Designing a 70-residue minibinder against a bacterial DUF3010 domain-containing protein

The target is a DUF3010 domain-containing protein from bacteria, possibly shown here as one domain of a longer chain. The binder is a minibinder of 70 residues.

Target sequence: MPKVCGIELKGSEAILAIIDADGNGQQYINIEPRKIKIGDDESTNAVLSFYESFKSYVTNNHIEVVVVKKRKKNGSMSGGGVSFKLEALIQLNGTAEVVFVSGQGIAASHKKDNFELPEGINKYQEAAFMSACLYLRKNKGALYL

Starting binder, the first parent sequence: QEEEEDDEEDRELMREFERKFRRYARRFKRRHARENPGSGLSDDEIDEMAFDEFYERWINGDDDDEEEEQ

Here is the predicted structure of the unmutated complex.
Amino acid sequence: MPKVCGIELKGSEAILAIIDADGNGQQYINIEPRKIKIGDDESTNAVLSFYESFKSYVTNNHIEVVVVKKRKKNGSMSGGGVSFKLEALIQLNGTAEVVFVSGQGIAASHKKDNFELPEGINKYQEAAFMSACLYLRKNKGALYL
Amino acid sequence: QEEEEDDEEDRELMREFERKFRRYARRFKRRHARENPGSGLSDDEIDEMAFDEFYERWINGDDDDEEEEQ
């Protein structure tokens, strides 16, 4: 039963939402922090601090899969350089599998499923939450190969 | 079979989103440039703003501002 963390990278922040997909369904886990920020991304200590904070978050919350909203690398939707640094640091976490979903996929899934945000979640976490939801919908059978 | 049909519905919605967003983003960028000359924001930052704004319209059903447009 995977505990899944959806992530939206926005500016210097990783916005987070955890879903626990157990035998009774999917439950949003209402805990802090709801985002992890990097300070000065040209400071090695700030980069290390973000990395260690994220690793601890994954380990302490027993996260098995991290689902990152994909940022475009070219075209009109290209992300900023700081966000790609955060993406790389997240990929280095060492314990959770990191997968990517597209913003278009999230938008389609949200429209199709008519999801409502769970109690306790902040509005700014919506994309992170929907990223996790999309993953779980598309992969509910993949764990039993 | 059901998974393949479900994937096709998703792809159709993704194409619809992309088509509408592309049109919306062009208007957003022109409006932003007109209203915020010399803002200092990068093209990527403006693109993210456009996406976020359109996404909210999309989920609220306010994503279509043309009734007979192709």

All structures here are computed models, and whether a mutation raised, lowered or preserved binding was also judged by computation; nothing was measured, and whether any design really binds is unknown.

The first design carried the single mutation F17Y. Predicted outcome: a large loss of affinity, so the parent sequence stayed as it was. Phe17 sits in the binder's first helix, where it lay against Gln104 and Ala107 of the target. No reliable model of the Tyr17 interface came out, so its contacts cannot be described. The ring was kept and only a hydroxyl added, so the likely problem is a polar group placed where a purely greasy one was preferred.

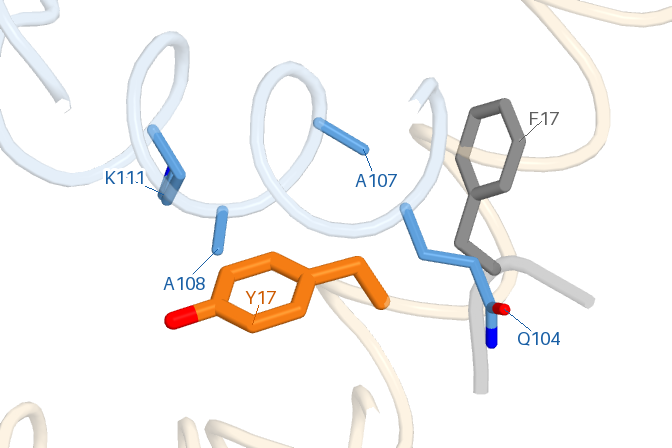
Close-up of F17Y, with the old side chain in gray, the new one in orange and target residues including Gln104, Ala107, Ala108 and Lys111 in blue. Only one of the repeated predictions is pictured each time, with dashes for its possible hydrogen bonds; only those that persist from model to model count as bonds in the text.

The next design made E18N, also in helix 1. Its modelled effect on binding was null, and the parent sequence was kept. Glu18 had formed a salt bridge with the target's Lys72, whereas Asn18 rested against Gln104 instead. One contact replaced another, which suggests that the charge pair with Lys72 was worth little here.

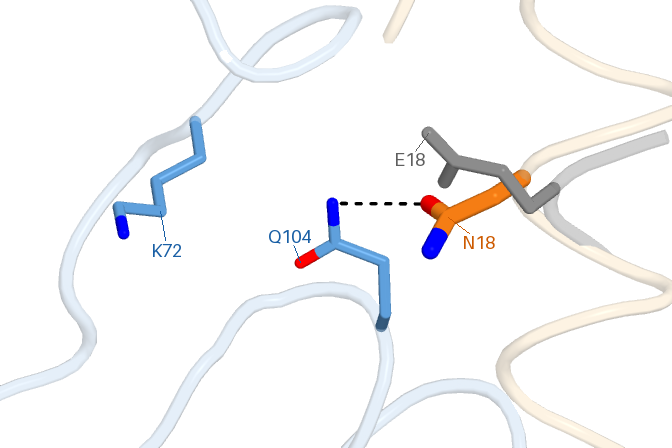
Close-up of E18N, with the target's Lys72 and Gln104.

Two mutations were then made together, D10Q in helix 1 and W58M in helix 2. With both in place, the binder was predicted to hold on to the target far more loosely than the parent sequence did, and neither was carried forward. Asp10 had paired with the basic residues Lys112, Arg137 and Lys138. Trp58 had covered Ala107 and Lys111 and hydrogen-bonded to the backbone of Ala107. Gln10 gives up a negative charge and Met58 an aromatic ring, but the model was too uncertain to show new contacts, and the pair cannot be split.

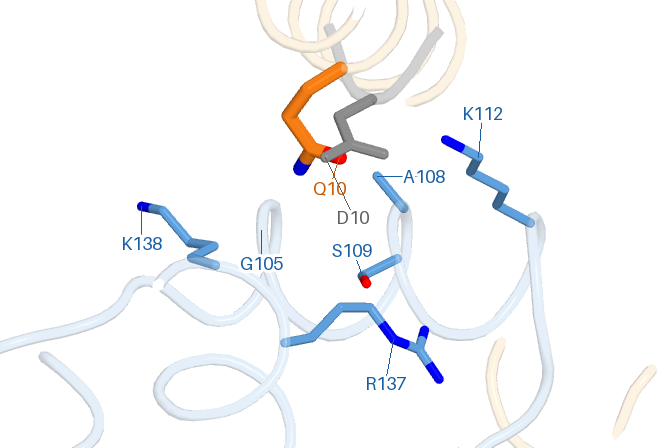
Close-up of D10Q, with target residues including Ser109, Lys112, Arg137 and Lys138.

A triple design followed, with M14I and F17Y in helix 1 and E56Y in helix 2. With these changes, binding would probably be severely compromised, according to the prediction, and the parent sequence stood. Met14 had touched Gln104 and Gly105, and Glu56 had a salt bridge with Lys123 while lying close to the like-charged Glu126. The new interface could not be modelled with confidence. F17Y had been just as damaging alone, so it may explain the result by itself, leaving Ile14 and Tyr56 unjudged.

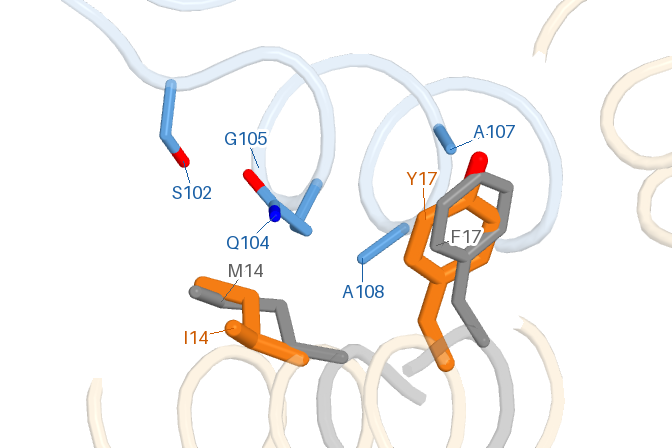
Close-up of M14I and F17Y, with target residues including Gln104, Gly105, Ala107 and Ala108.

Y55F changed one residue in the middle of helix 2. What happened to predicted binding was that it went up, and Phe55 became part of the parent sequence. Tyr55 had touched Ala107 and hydrogen-bonded to the target's His110. Phe55 lost that bond but lay against Gly103, Ile106 and Ala107. The binder also shifted slightly in the model: Ile59 gained a backbone hydrogen bond to His110, while Trp58 lost one to Lys111. Dropping the hydroxyl probably suited this largely apolar patch.

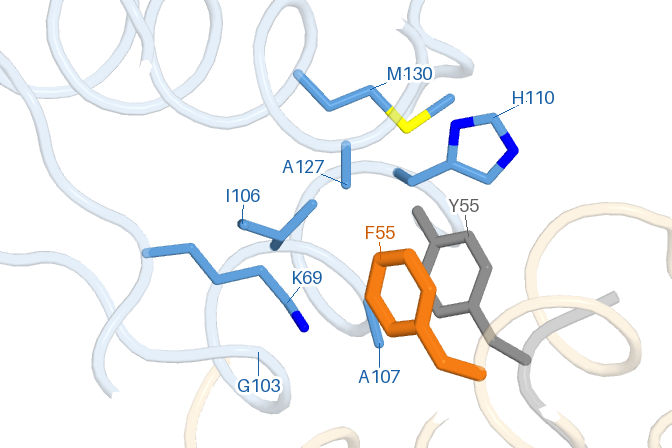
Close-up of Y55F, with target residues including Gly103, Ile106, Ala107 and His110.

The next design paired D6F, in the loop before helix 1, with L13I in that helix. All told, the variant was predicted to bind the target more strongly, and both mutations joined the parent sequence. Asp6 had a salt bridge with Lys112; Phe6 lay against Gly105 and Lys138 instead. Ile13 kept the contacts of Leu13 with Ala108, Lys111 and Lys112. Asp7 took up a salt bridge with Lys112, which may have softened the loss of Asp6. The contacts changed more at position 6, but this design alone cannot divide the credit.

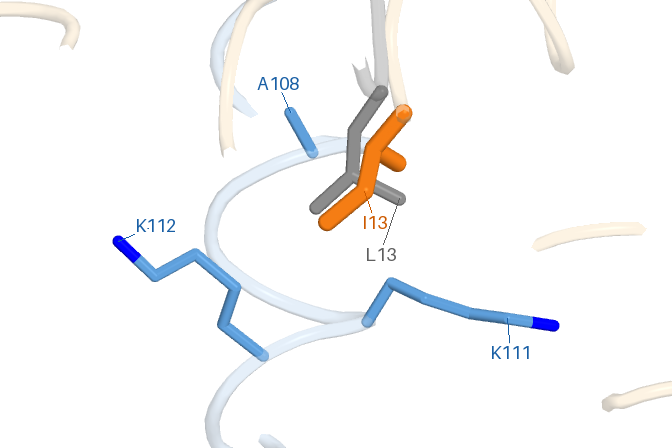
Close-up of L13I, with the target's Ala108, Lys111 and Lys112.

E2S, near the start of the chain, was combined with I59L in helix 2. Predicted outcome: no real change in affinity, and the parent sequence was retained. Glu2 had made only slight contact with Asn139, and Ser2 made none that lasted. Leu59 kept everything Ile59 had: the backbone hydrogen bond to His110 and the contacts with His110, Glu126 and Met130. Leucine and isoleucine are similar in size and greasiness, which fits the result.

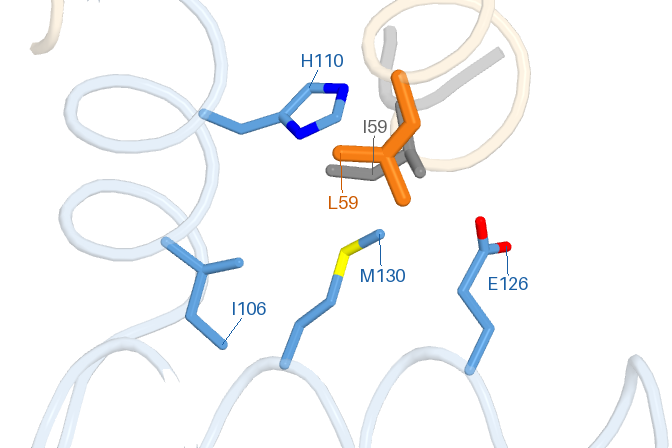
Close-up of I59L, with the target's Ile106, His110, Glu126 and Met130.

E45N altered a residue at the edge of the interface, early in helix 2. The computed effect on binding was null, so the parent sequence did not change. Glu45 had touched Ser78 and hydrogen-bonded to it; Asn45 kept the hydrogen bond with less surface contact. Both side chains are polar, and Ser78 seems to accept either.

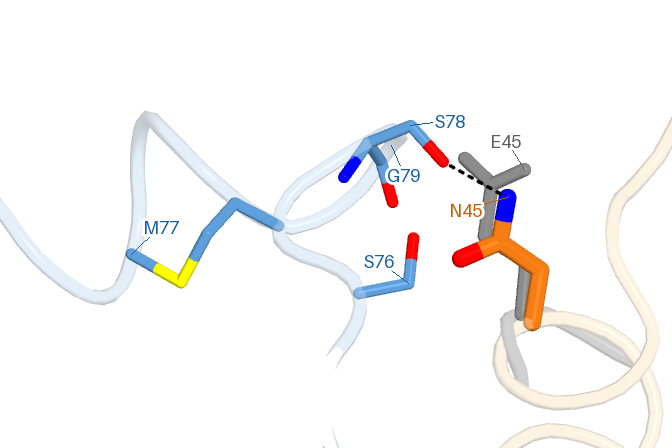
Close-up of E45N, with target residues including Ser78 and Gly79.

F6E put an acidic residue back at position 6. After this mutation the binder was expected to hold on to the target more loosely than the parent sequence did, and Phe6 was kept. Glu6 found no lasting partner, despite the lysines nearby, and the contacts of Phe6 with Gly105 and Lys138 disappeared. Glu9 also lost its salt bridge with Lys112, and Asn60 its hydrogen bond to Lys123. A greasy ring appears to be worth more here than another negative charge.

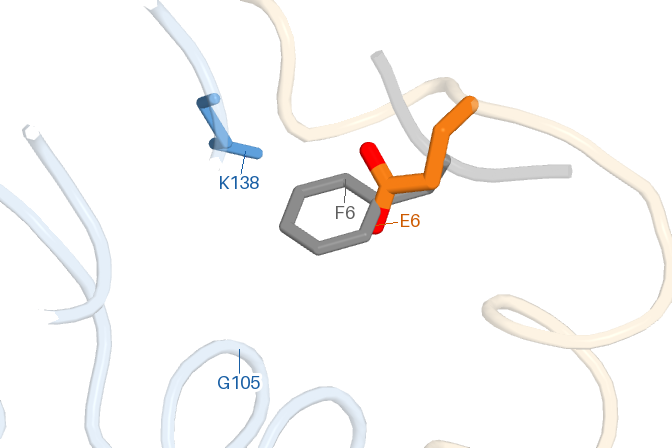
Close-up of F6E, with the target's Gly105 and Lys138.

Three mutations then came together: F6N in the loop, F17Y in helix 1 and F55L in helix 2. Binding would probably be badly compromised by this set, the prediction said, and the parent sequence remained. Phe55 had by then been lying against Lys69, Gly103 and Ile106. No trustworthy interface was modelled for the new side chains. F17Y had already been harmful alone, so the design says little about Asn6 or Leu55 individually.

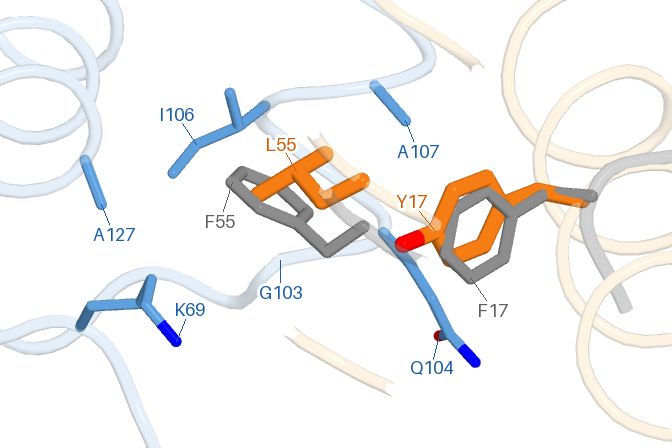
Close-up of F55L and F17Y, with target residues including Lys69, Gly103, Gln104 and Ala107.

Another triple design joined M14A in helix 1 to E45K and E56P in helix 2. What happened to predicted binding was that it went down sharply, and none of the three was kept. Met14 had touched Gln104 and Ala108, Glu45 had bonded with Ser78, and Glu56 had sat near the like-charged Glu126. The new contacts could not be modelled reliably. Proline tends to disrupt a helix, so Pro56 is a plausible culprit, but the other two cannot be cleared.

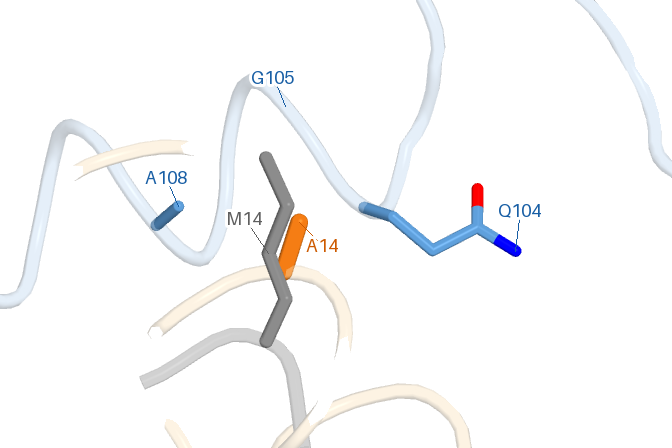
Close-up of M14A, with the target's Gln104, Gly105 and Ala108.

F55V tested position 55 on its own. All told, this variant was predicted to bind the target much more weakly, and Phe55 stayed. The phenylalanine had reached Lys69, Gly103 and Ile106, whereas the model with Val55 was too uncertain to read. Valine is greasy too, but smaller and without a ring, so it probably left this patch poorly filled.

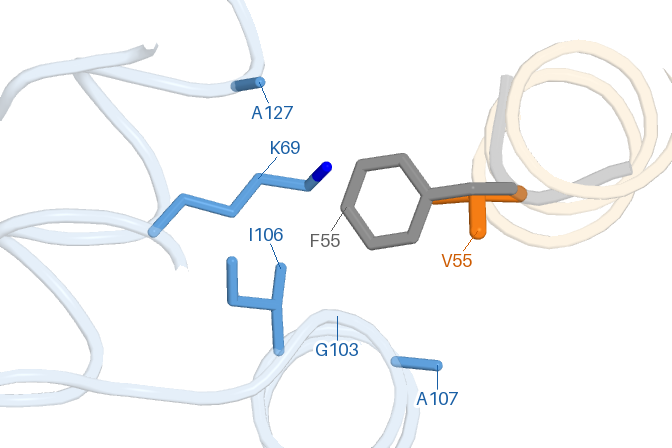
Close-up of F55V, with target residues including Lys69, Gly103 and Ile106.

I13Y placed a large aromatic residue in helix 1. Predicted outcome: a large loss of affinity, with the parent sequence unchanged. Tyr13 still touched Ala108 and Lys111 and added Ala107, but it no longer reached Lys112. Around it, Glu9 lost its contact and salt bridge with Lys112, and Trp58 lost its hydrogen bond to the backbone of Ala107. The bulkier side chain probably disturbed its neighbours more than its own contacts repaid.

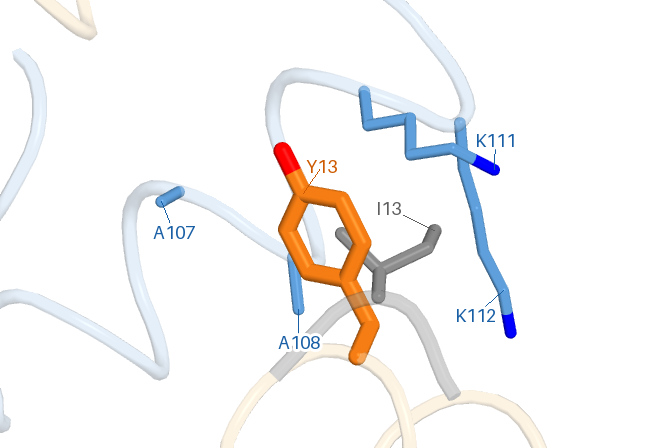
Close-up of I13Y, with the target's Ala107, Ala108, Lys111 and Lys112.

The next design combined D10E and E18N in helix 1 with E56Y in helix 2. The modelled effect on binding was favorable, and all three entered the parent sequence. Glu10 kept the salt bridge with Lys138, lost the one with Lys112 and gained a hydrogen bond to Ser109. Asn18 made only slight contact with Gln104. Tyr56 replaced a glutamate facing the like-charged Glu126, hydrogen-bonding to Glu8 and lying against Glu126 and Ala127. Relief from that repulsion may have helped, although the three effects were not separated.

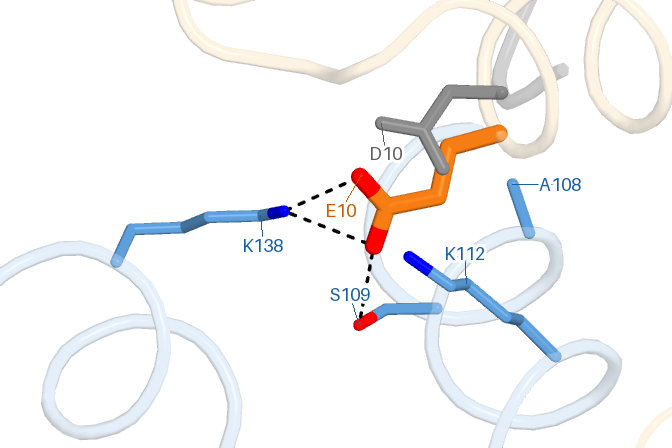
Close-up of D10E, with the target's Ala108, Ser109, Lys112 and Lys138.

I59V trimmed a side chain in helix 2. With it, the binder was predicted to hold on to the target about as tightly as the parent sequence did, and Ile59 was retained. Val59 kept the backbone hydrogen bond to His110 and the contacts with His110 and Met130, losing only the one with Glu126. It is still a greasy, branched side chain, which probably explains the tolerance.

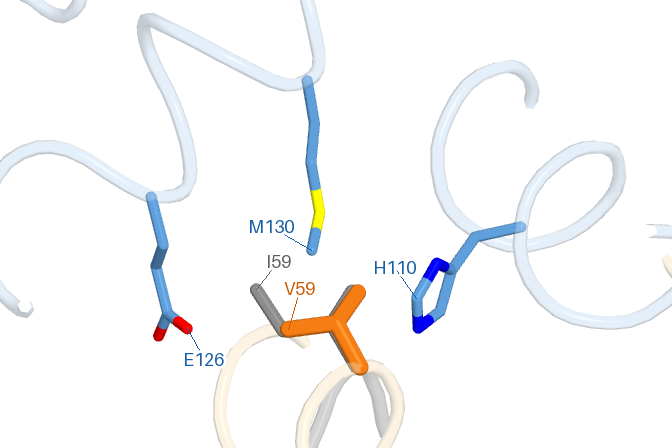
Close-up of I59V, with the target's His110, Glu126 and Met130.

M14W in helix 1 was made together with E48K in helix 2. Binding would probably be left untouched by the pair, as computed, and the parent sequence stood. Trp14 still met Gln104 but exchanged Ala108 for Gly105. Lys48 replaced a salt bridge with Arg71 by a meeting of like charges. That should be unfavorable, so either it mattered little at this edge or something else offset it; the contacts do not settle which.

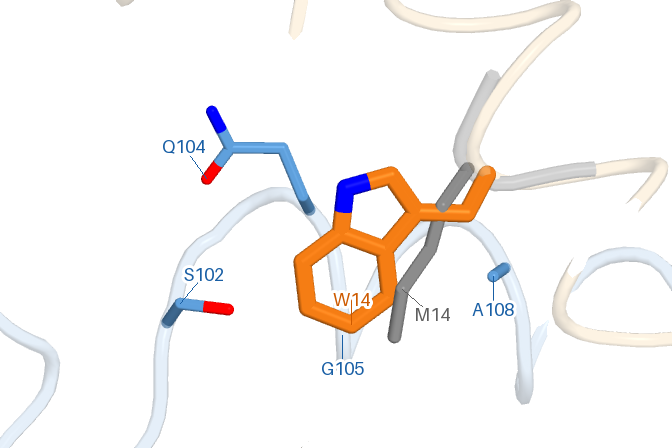
Close-up of M14W, with target residues including Gln104, Gly105 and Ala108.

D52Q and W58L, both in helix 2, formed the next design. What happened to predicted binding was that it dropped steeply, and the parent sequence was kept. Asp52 had no lasting contact beforehand, and Gln52 only grazed Glu8 and Lys10. Trp58 had covered Ala107 and Lys111 and hydrogen-bonded to the backbone of Ala107; Leu58 held on to none of this. The loss of the tryptophan is the likelier cause, though the two were not tested apart.

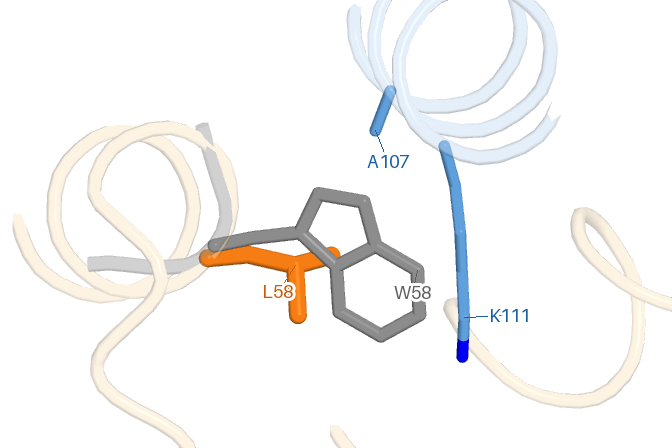
Close-up of W58L, with the target's Ala107 and Lys111.

A further design brought together E2L in the leading loop, F21D in helix 1 and Y56H in helix 2. All told, the variant was predicted to bind the target no differently, and the parent sequence was not replaced. Leu2 kept contact with Val101 but lost the hydrogen bonds of Glu2 to Ser102. Phe21 had hardly met the target, and Asp21 did not meet it at all. His56 kept the hydrogen bond to Glu8 without the contacts to Glu126 and Ala127. These small losses may have been offset by new contacts from Glu48 to Arg71 and Lys72.

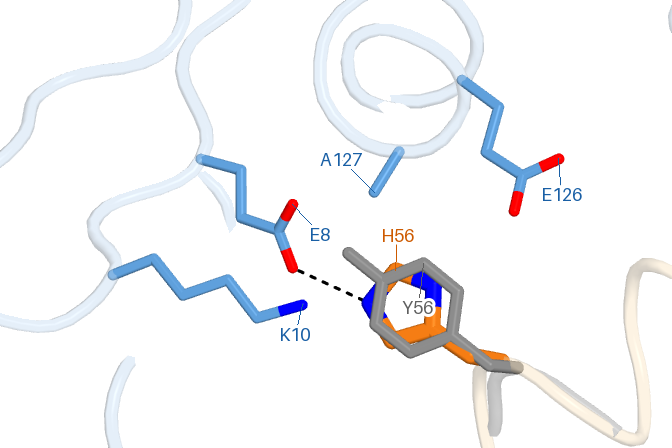
Close-up of Y56H, with the target's Glu8, Lys10, Glu126 and Ala127.

That was the last trial, and the best design overall was the parent sequence it left standing. It carries D6F, D10E, L13I, E18N, Y55F and E56Y, and is predicted to bind far more strongly than the starting binder.

Final sequence: QEEEEFDEEEREIMREFNRKFRRYARRFKRRHARENPGSGLSDDEIDEMAFDEFFYRWINGDDDDEEEEQ

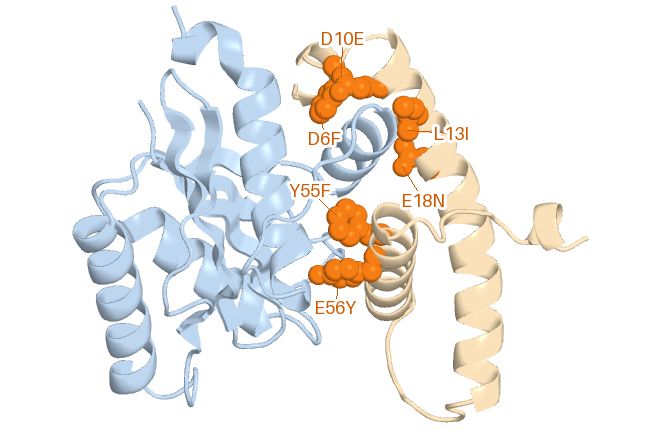
The whole final complex, with the target in pale blue, the binder in pale orange and the side chains that differ from the start shown as orange spheres.

Taken together, the predictions favor a binder that lays a greasy, partly aromatic face on the target's helical stretch from Gly103 to Lys112 and surrounds it with acidic residues. Positions 17 and 55 want phenylalanine: a hydroxyl was costly at 17 and less favorable at 55, where shrinking to valine was also costly. Position 58 appears to want tryptophan, since both designs that replaced it fell far behind, though each carried a second mutation. Position 13 suits a mid-sized greasy residue and not tyrosine, while position 59 accepts isoleucine or valine, and apparently leucine.

At position 6, phenylalanine is favored over glutamate, even with lysines close by. Negative charge looks more useful at positions 7, 9, 10 and 63, which face Lys111, Lys112 and Lys138 in the final model, although only position 10 was varied and never alone. Position 56 lies near Glu126, so a neutral side chain able to hydrogen-bond to Glu8, such as tyrosine, seems a better choice than glutamate; this too rests on combined mutations. Positions 18 and 45 tolerated a change to asparagine, so they offer room to adjust other properties. What to avoid, on these predictions, is a polar group added to the greasy centre, a side chain there that is too small or too bulky, and, more tentatively, a proline within the helices.